The valine that ends the target chain is this site's most distinctive residue, a branched hydrophobic side chain met by both chains of an antibody Fv. The target is an NADH dehydrogenase from Bacteroidota, or possibly one domain of it. All complexes here are modeled, so the outcomes drawn from them are predictions, not measurements.

Target sequence: MAEKIEITICLGSSCFSRGNGKALKAINAFLEENKLKDKVFFHGELCTGNCAKGPILKVEDKLYEEVDPDSVVEILNGVFGLV

Starting Fv, numbered sequentially along each chain: VH: QVQLQESGPGLVKPSETLSLTCTVSGGKMFEVGYHLGWIRQPPGKGLEWIGSIGRIGLANYNPSLKSRVTISVDTSKNQFSLKMNSMTAADTAVYYCARADRQYDKKGKYVRKPSFAYWGQGTLVTVSS VL: QSALTQPPSVSGAPGQRVAISCTGSSAIFGPNRIVHWYQQLPRTAPKLLIYGADDRPSGVPDRFSGSQSGTSASLVITGLQPEDEADYFCQSVSRRARIFVFGTGTKVTVL

Here is the predicted structure of the unmutated complex.
Amino acid sequence: MAEKIEITICLGSSCFSRGNGKALKAINAFLEENKLKDKVFFHGELCTGNCAKGPILKVEDKLYEEVDPDSVVEILNGVFGLV
Amino acid sequence: QVQLQESGPGLVKPSETLSLTCTVSGGKMFEVGYHLGWIRQPPGKGLEWIGSIGRIGLANYNPSLKSRVTISVDTSKNQFSLKMNSMTAADTAVYYCARADRQYDKKGKYVRKPSFAYWGQGTLVTVSS
Amino acid sequence: QSALTQPPSVSGAPGQRVAISCTGSSAIFGPNRIVHWYQQLPRTAPKLLIYGADDRPSGVPDRFSGSQSGTSASLVITGLQPEDEADYFCQSVSRRARIFVFGTGTKVTVL
């Protein structure tokens, strides 16, 4: 029924210095803990032009700006319909 | 404008199964981030969340009701449903369907906990022989 | 266990200020204790009144506000009006238990 959800995290050096390395770890931990790896296509991209509003997380067509490990978890809870 | 409407029987006999449907119109039922939920209110009493379901079909249920509740989705009809087995007089209540999501606050920060911004009008279900 | 406790009732005269507390366990709701507030007029569905710390949906008068401190949150109504006579519920989530939780409810009476 549901296709895989595409999740993209900015891996550019500016977003990493702003905290996306920690967000990357939080996403991986979330997917592992909730057994959702097979429901997502999770990948990184080098980000250009948008890093000023970083860290950036993209879920399909929706951008989330200034994310941190806590807000990323809440975004993912919403994405998968978990309370 | 999004509207939710409950439908189903108003009277259920003890031990039987309640089946309710919520029809969503005027907007999208299934977006990333939506929680489609059922909440009930016994006459003169407070609100009790029954359960909710999201886009990929993951359901969450009130632990006190989990053993007898199923929530399902029919995307082709823009509907989601509640099935509750083994009804008793204690289950007499107004049943609401509702949709929750997370919103940004006035400072532009993502509010971490979902809120129910859209509610159906409610339907009274009486359990009586 | 997973409860949000509110006073059963509060009252005030028109123009006065009333406050409704909402208290829950920090072990269940986590440190930020964000709650949402709903107004339920007689024989109607609940309506979202305050979300997050103190945000009002479009159409909600600014005499309704939210506040938070440590172990509780409060809904504050200033300039109390007769049409504010209703039931009020707080609501949060327990992310650990994966549940929505409504408060016990408060009846506001306008004298």

Initially, heavy-chain His35 and Asn60 and light-chain Val93, Arg98 and Phe100 surround target Val83, while heavy-chain Arg102 and light-chain Arg95 form salt bridges with Glu74 on the target's last helix. Each round mutates the baseline, the best design so far, and only improvements carry forward.

## Round 1: CDR-H2 and CDR-H3

Carrying heavy-chain G54S/Y110F, the modeled complex appears less stable than the baseline. Heavy-chain Gly54 only grazes target Gly81, while heavy-chain Tyr110 rests against target Tyr64 and Ile75. The variant cannot be placed reliably, so its contacts offer no explanation.

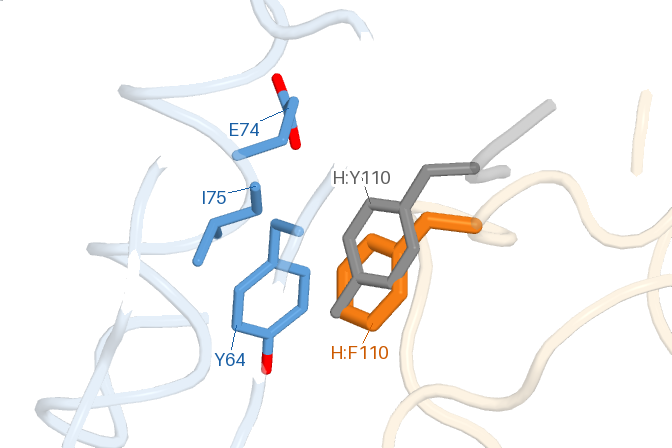
Heavy-chain Y110F beside target Tyr64, Glu74 and Ile75, with the old side chain gray, the new one orange and target residues blue. Here and below, any dashes link polar atoms that lie close in one sampled model; only those that persist from model to model count as bonds in the text.

## Round 2: CDR-H1 and CDR-H2

If heavy-chain Y34S/S52N is introduced, binding is predicted to weaken. The original residues merely brush target Gly78 and Val83, respectively, and the variant has no dependable pose. They may matter more for loop shape than for direct contact.

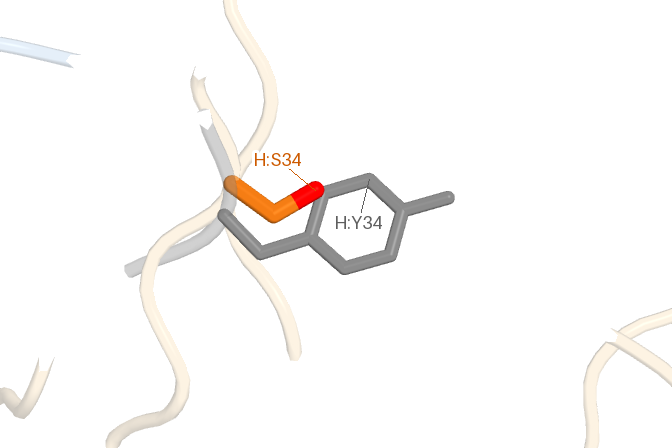
Heavy-chain Y34S, with no target residue near enough to draw.

## Round 3: Along the target helix

Our model estimates that heavy-chain R102L/Y110K with light-chain R95K leaves binding about the same, so the baseline stands. Heavy-chain Leu102 trades a salt bridge for packing against target Glu74 and Ile75, and heavy-chain Lys110 trades aromatic packing for a salt bridge with target Asp68. Light-chain Lys95 lets go of the target. The gains and losses plausibly cancel.

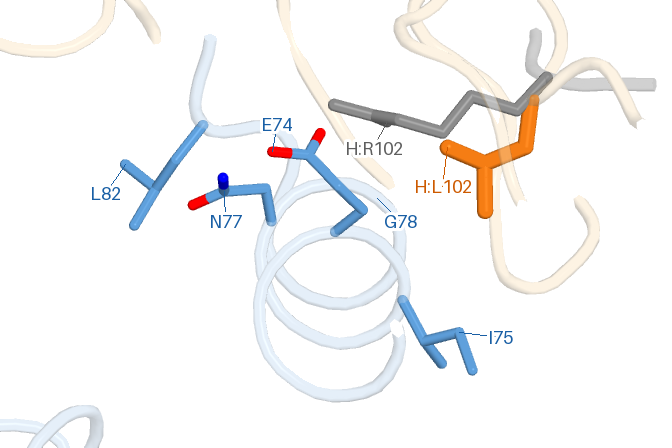
Heavy-chain R102L among target Glu74, Ile75, Asn77 and Gly78.

## Round 4: CDR-H3 and CDR-L1

Note on heavy-chain P114L with light-chain N32R: predicted binding goes up, and both mutations join the baseline. Neither original residue holds the target. The new leucine just reaches target Val83, and the arginine makes no lasting contact.

The benefit may come indirectly, from a rearranged CDR-H3. Heavy-chain Tyr104 now lies against target Glu74 and Ile75 and hydrogen-bonds to the glutamate's backbone, while heavy-chain Tyr110 and Arg112 lose their packing.

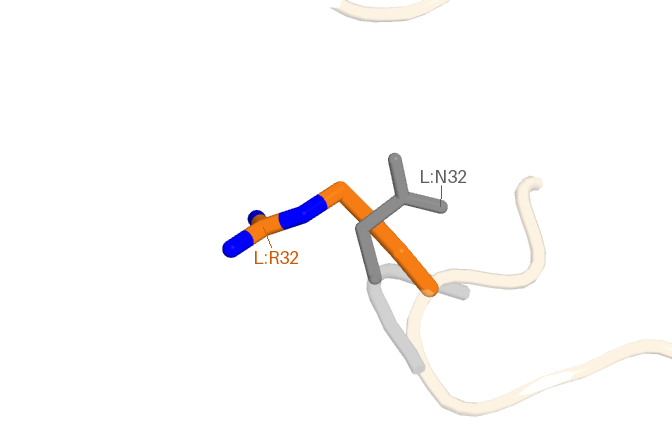
Light-chain N32R, with no target residue within drawing range.

## Round 5: Beside the target's tail

Carrying heavy-chain S52N/N60Y, the modeled complex appears far less stable than the baseline. Heavy-chain Asn60 packs against target Val83 and hydrogen-bonds to its backbone, with heavy-chain Ser52 close by. No convincing pose emerges for the variant. Both replacements are larger and may crowd the end of the target chain.

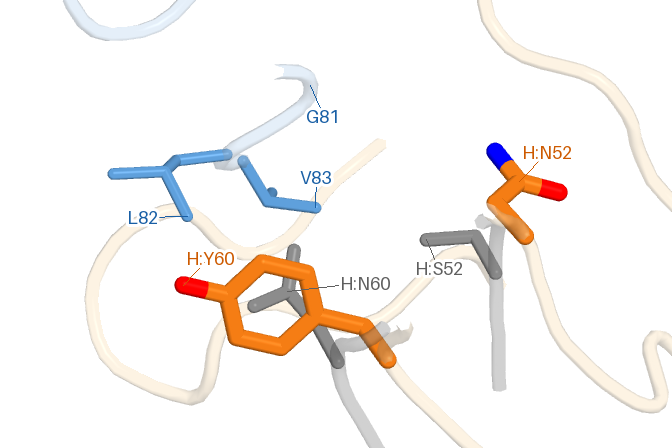
Heavy-chain S52N/N60Y near target Gly81, Leu82 and Val83.

## Round 6: Heavy-chain His35 and Asn60

If heavy-chain H35S/N60L is introduced, binding is expected to weaken. The histidine spans target Gly81, Leu82 and Val83, whereas serine scarcely reaches the glycine. The new leucine meets target Leu82 but cannot supply asparagine's hydrogen bond, and heavy-chain Arg102 loses its salt bridge. A looser hold on the tail is a plausible cause.

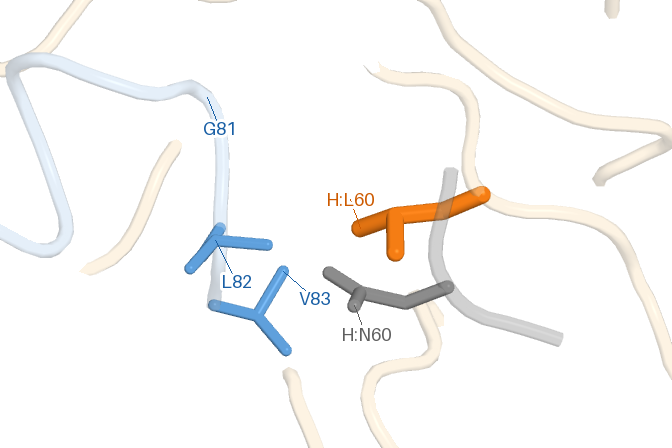
Heavy-chain N60L beside target Gly81, Leu82 and Val83.

## Round 7: CDR-H2 and CDR-L3

Our model estimates that heavy-chain L58G with light-chain V93I/R98Q greatly diminishes binding. In the baseline, heavy-chain Leu58 covers target Leu36, Phe80 and Leu82. Light-chain Val93 touches target Val83, and light-chain Arg98 hydrogen-bonds to target Asn77 and the Val83 backbone. The variant's placement is uncertain, perhaps because so much support around the tail changes at once.

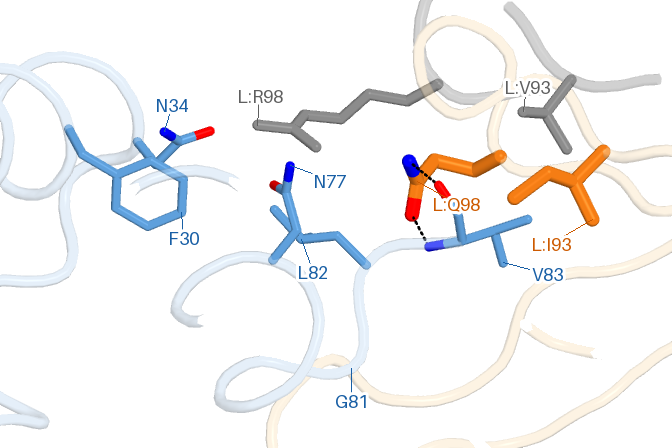
Light-chain V93I/R98Q near target Asn77, Gly81, Leu82 and Val83.

## Round 8: Heavy-chain positions 56, 102 and 111

Note on heavy-chain I56L/R102F/V111Y: predicted binding goes up, making this the baseline. Heavy-chain Phe102 gives up arginine's salt bridge with target Glu74 and settles against target Tyr64, Ile75, Gly78 and Val79, a largely nonpolar surface that should suit a ring. Heavy-chain Leu56 keeps target Ile5 and Phe80 and adds Leu36 and Lys39, while heavy-chain Tyr111 has no persistent contact.

The pose also shifts. Heavy-chain Gly33 moves its backbone hydrogen bond from target Gly78 to Val79, and heavy-chain His35 bonds to the target Gly78 backbone. No single mutation can take the credit.

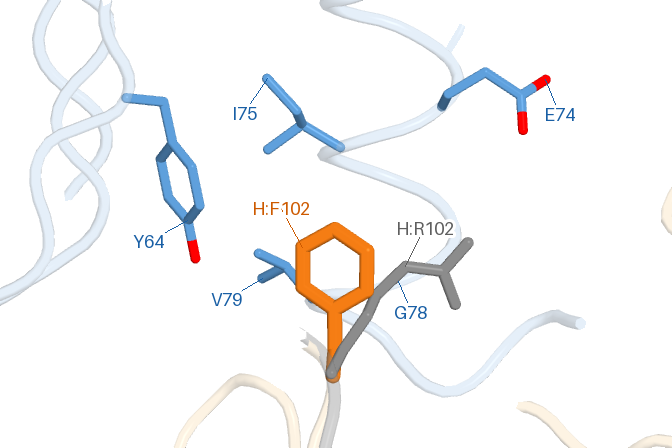
Heavy-chain R102F among target Tyr64, Glu74, Ile75, Gly78 and Val79, with the old binder laid onto the new pose.

## Round 9: Two aromatic positions

Carrying heavy-chain Y104F and light-chain F100L, the modeled complex appears less stable than the baseline. Without the hydroxyl, heavy-chain Phe104 keeps target Tyr64 but loses Ile75. Light-chain Leu100 hardly reaches target Val83, which the original ring packs against. Thinner packing at either site could be responsible.

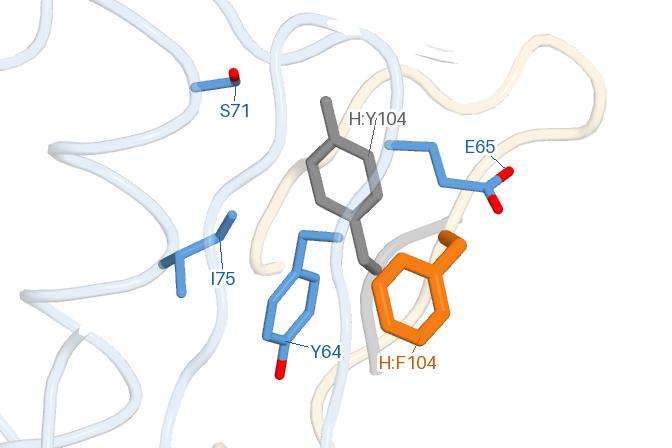
Heavy-chain Y104F near target Tyr64, Glu65, Ser71 and Ile75.

## Round 10: Within CDR-H3

If heavy-chain F102L/R112Y is introduced, binding is predicted to weaken. The leucine retains only target Gly78 from phenylalanine's broad footprint. Heavy-chain Arg112 by now forms a salt bridge with target Glu74 and hydrogen-bonds to the backbone of target Leu82 and Val83. Tyrosine, uncharged and less flexible, only skims those residues.

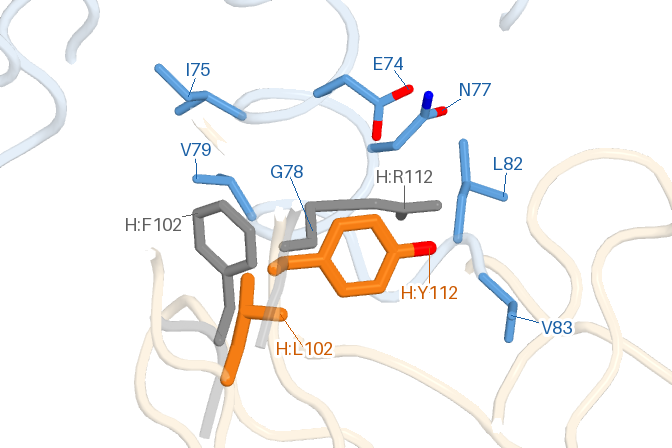
Heavy-chain F102L/R112Y with target Glu74, Ile75, Gly78, Val79, Leu82 and Val83.

## Round 11: Neighbors in CDR-H2

Our model estimates that heavy-chain A59T/N60L boosts binding, and the pair enters the baseline. Heavy-chain Leu60 packs against target Leu82 and Val83 without asparagine's hydrogen bonds, and heavy-chain Thr59 has no steady partner. Heavy-chain Leu114 and light-chain Arg95 also close in on target Val83.

Nonpolar enclosure of the tail seems to outweigh the lost polar contacts, including the salt bridge from heavy-chain Arg55 to target Glu60. This casts suspicion on heavy-chain H35S in round 6, although the baseline differs.

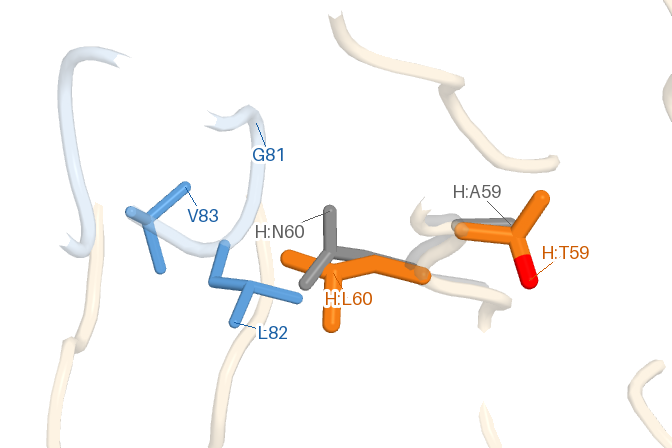
Heavy-chain A59T/N60L beside target Gly81, Leu82 and Val83.

## Round 12: Heavy-chain Val32 and Phe102

Note on heavy-chain V32L/F102Y: predicted binding goes down sharply. Heavy-chain Leu32 adds contact with target Val79 and Phe80, but heavy-chain Tyr102 loses target Ile75. A hydroxyl may be costly on this nonpolar surface, though CDR-H2 also loses some packing against target Ile5 and Lys39.

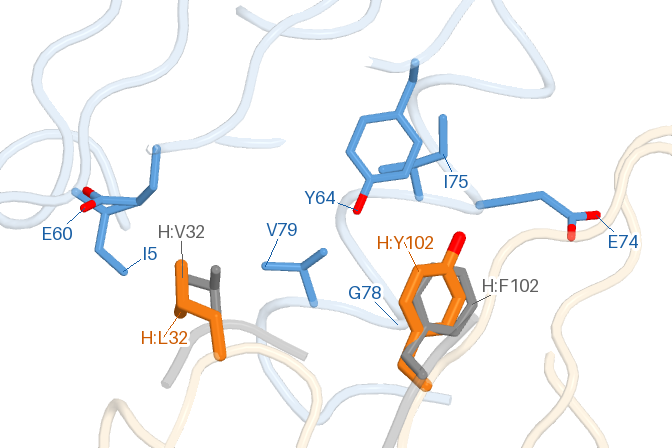
Heavy-chain V32L/F102Y with target Ile5, Glu60, Ile75, Gly78 and Val79.

## Round 13: CDR-H1 and CDR-L3

Carrying heavy-chain G33S and light-chain F100L, the modeled complex appears far less stable than the baseline. Heavy-chain Gly33 bonds backbone to backbone with target Val79, a close approach that a side chain could obstruct. The variant also lacks the light-chain ring against target Val83 and yields no trustworthy pose, so the cause stays open.

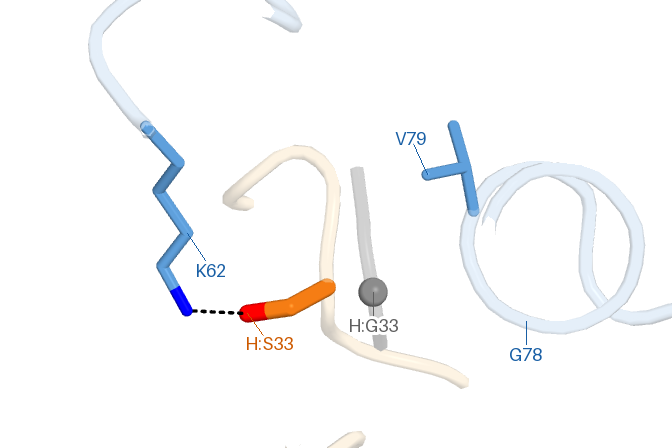
Heavy-chain G33S near target Lys62, Gly78 and Val79.

## Round 14: Heavy-chain Val32 and light-chain Phe100

If heavy-chain V32L and light-chain F100H are introduced, binding is expected to stay about the same, and neither is kept. The leucine holds target Ile5 and exchanges Glu60 for Val79 and Phe80. Histidine preserves ring packing against target Val83. Tolerance of heavy-chain V32L here points toward heavy-chain F102Y as the likelier problem in round 12.

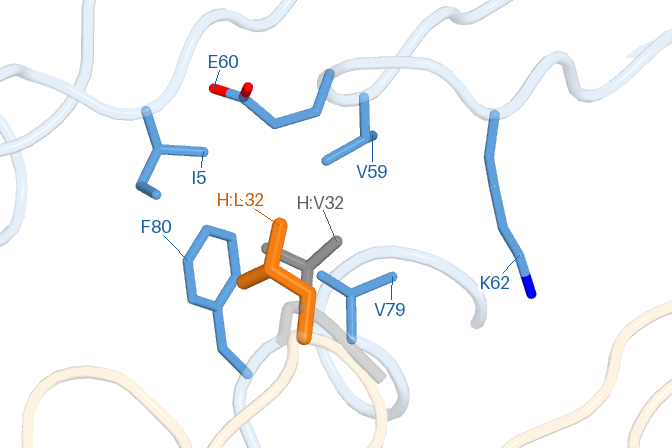
Heavy-chain V32L among target Ile5, Val59, Glu60, Val79 and Phe80.

## Round 15: CDR-H3 and CDR-L3

Our model estimates that heavy-chain Y104F with light-chain I99M greatly diminishes binding. The heavy-chain ring still meets target Tyr64 and Ile75, and light-chain position 99 still only grazes target Val83. Light-chain Arg98 loses its hydrogen bond to target Asn77, but other contacts form, and the changes do not explain so large a drop.

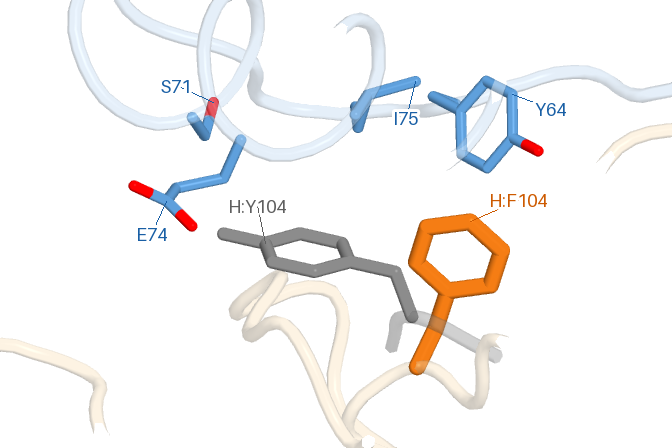
Heavy-chain Y104F beside target Tyr64, Ser71, Glu74 and Ile75.

## Round 16: Heavy-chain Gly33 and light-chain Arg98

Note on heavy-chain G33S with light-chain R98I: predicted binding falls steeply. Isoleucine cannot reproduce arginine's hydrogen bonds to target Asn77 and the Leu82 backbone, and serine may again hinder the approach to target Val79. Without a reliable pose, both explanations remain inferences.

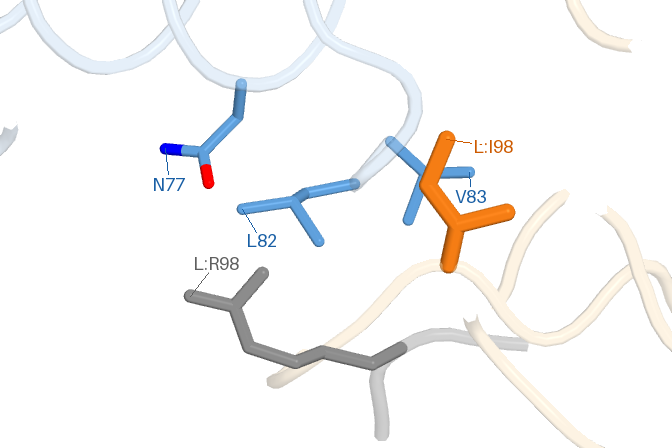
Light-chain R98I near target Asn77, Leu82 and Val83, with the variant laid onto the earlier design's pose.

## Round 17: Heavy-chain Phe30 and Arg55

Carrying heavy-chain F30L/R55V, the modeled complex appears more stable than the baseline and replaces it. Heavy-chain Arg55, already without its salt bridge, touches only target Ile5. Valine reaches both target Ile5 and Phe80, and probably suits this hydrophobic patch better.

Heavy-chain position 30 has no stable contact before or after, but neighboring Glu31 gains a salt bridge with target Lys62, so either mutation may contribute.

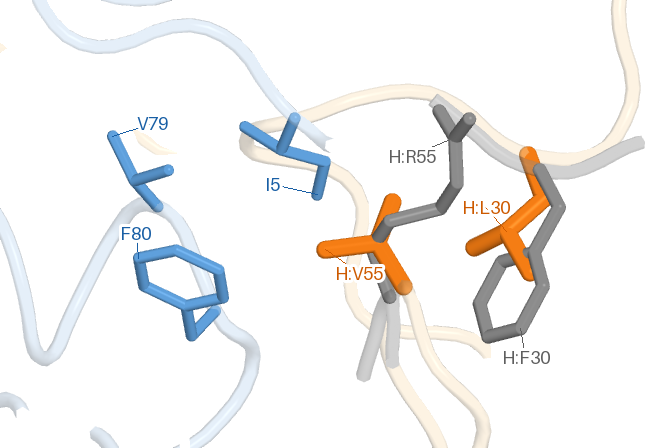
Heavy-chain F30L/R55V with target Ile5, Val79 and Phe80.

## Round 18: Within CDR-H1

If heavy-chain E31K/G33I is introduced, binding is predicted to weaken greatly. Lysine reverses the charge facing target Lys62, and isoleucine adds bulk where glycine bonds to the backbone of target Val79. Repulsion and crowding are both plausible, although the variant cannot be positioned with confidence.

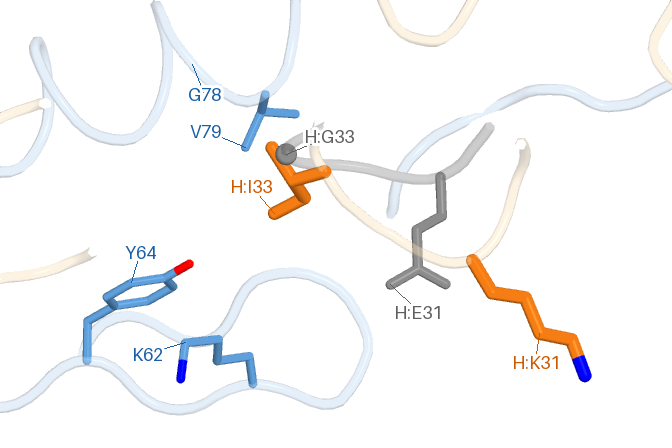
Heavy-chain E31K/G33I near target Lys62, Tyr64, Gly78 and Val79.

## What the predictions favor

The best design comes from round 17 and is predicted to bind far better than the start, with a confidently modeled interface. It carries heavy-chain F30L/R55V/I56L/A59T/N60L/R102F/V111Y/P114L and light-chain N32R.

Final Fv: VH: QVQLQESGPGLVKPSETLSLTCTVSGGKMLEVGYHLGWIRQPPGKGLEWIGSIGVLGLTLYNPSLKSRVTISVDTSKNQFSLKMNSMTAADTAVYYCARADFQYDKKGKYYRKLSFAYWGQGTLVTVSS VL: QSALTQPPSVSGAPGQRVAISCTGSSAIFGPRRIVHWYQQLPRTAPKLLIYGADDRPSGVPDRFSGSQSGTSASLVITGLQPEDEADYFCQSVSRRARIFVFGTGTKVTVL

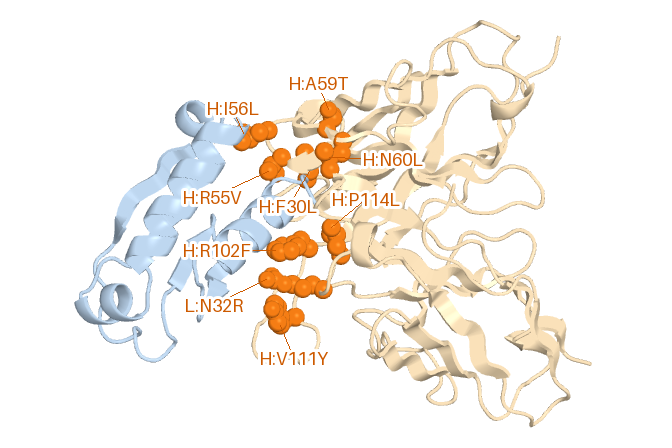
The whole final complex, with the target pale blue, the binder pale orange and side chains that differ from the start as orange spheres.

The predictions favor a snug, mostly nonpolar enclosure for target Leu82 and Val83, built from heavy-chain His35, Leu60 and Leu114, light-chain Val93 and a ring at light-chain position 100. The patch around target Ile5, Leu36 and Phe80 suits aliphatic residues at heavy-chain positions 55, 56 and 58. The surface formed by target Tyr64, Ile75 and Val79 suits the rings of heavy-chain Phe102 and Tyr104, with heavy-chain Gly33 allowing a backbone hydrogen bond alongside.

Complementary polar groups border this core. Heavy-chain Glu31 and Lys106 pair with target Lys62 and Asp68, respectively, and light-chain Arg32 ultimately pairs with target Glu74. Heavy-chain Arg112 and light-chain Arg98 donate hydrogen bonds to the tail's backbone.

The predictions disfavor designs that add a side chain at heavy-chain Gly33, shrink heavy-chain His35 or Leu58, put asparagine at heavy-chain position 52, or swap phenylalanine and tyrosine at heavy-chain positions 102 or 104. The same holds for replacing heavy-chain Arg112 or light-chain Arg98, and for leucine at light-chain position 100. Every mutation is tested in combination, so these cautions are firmest where they recur with different partners, as at heavy-chain Gly33 and Tyr104 and light-chain Arg98.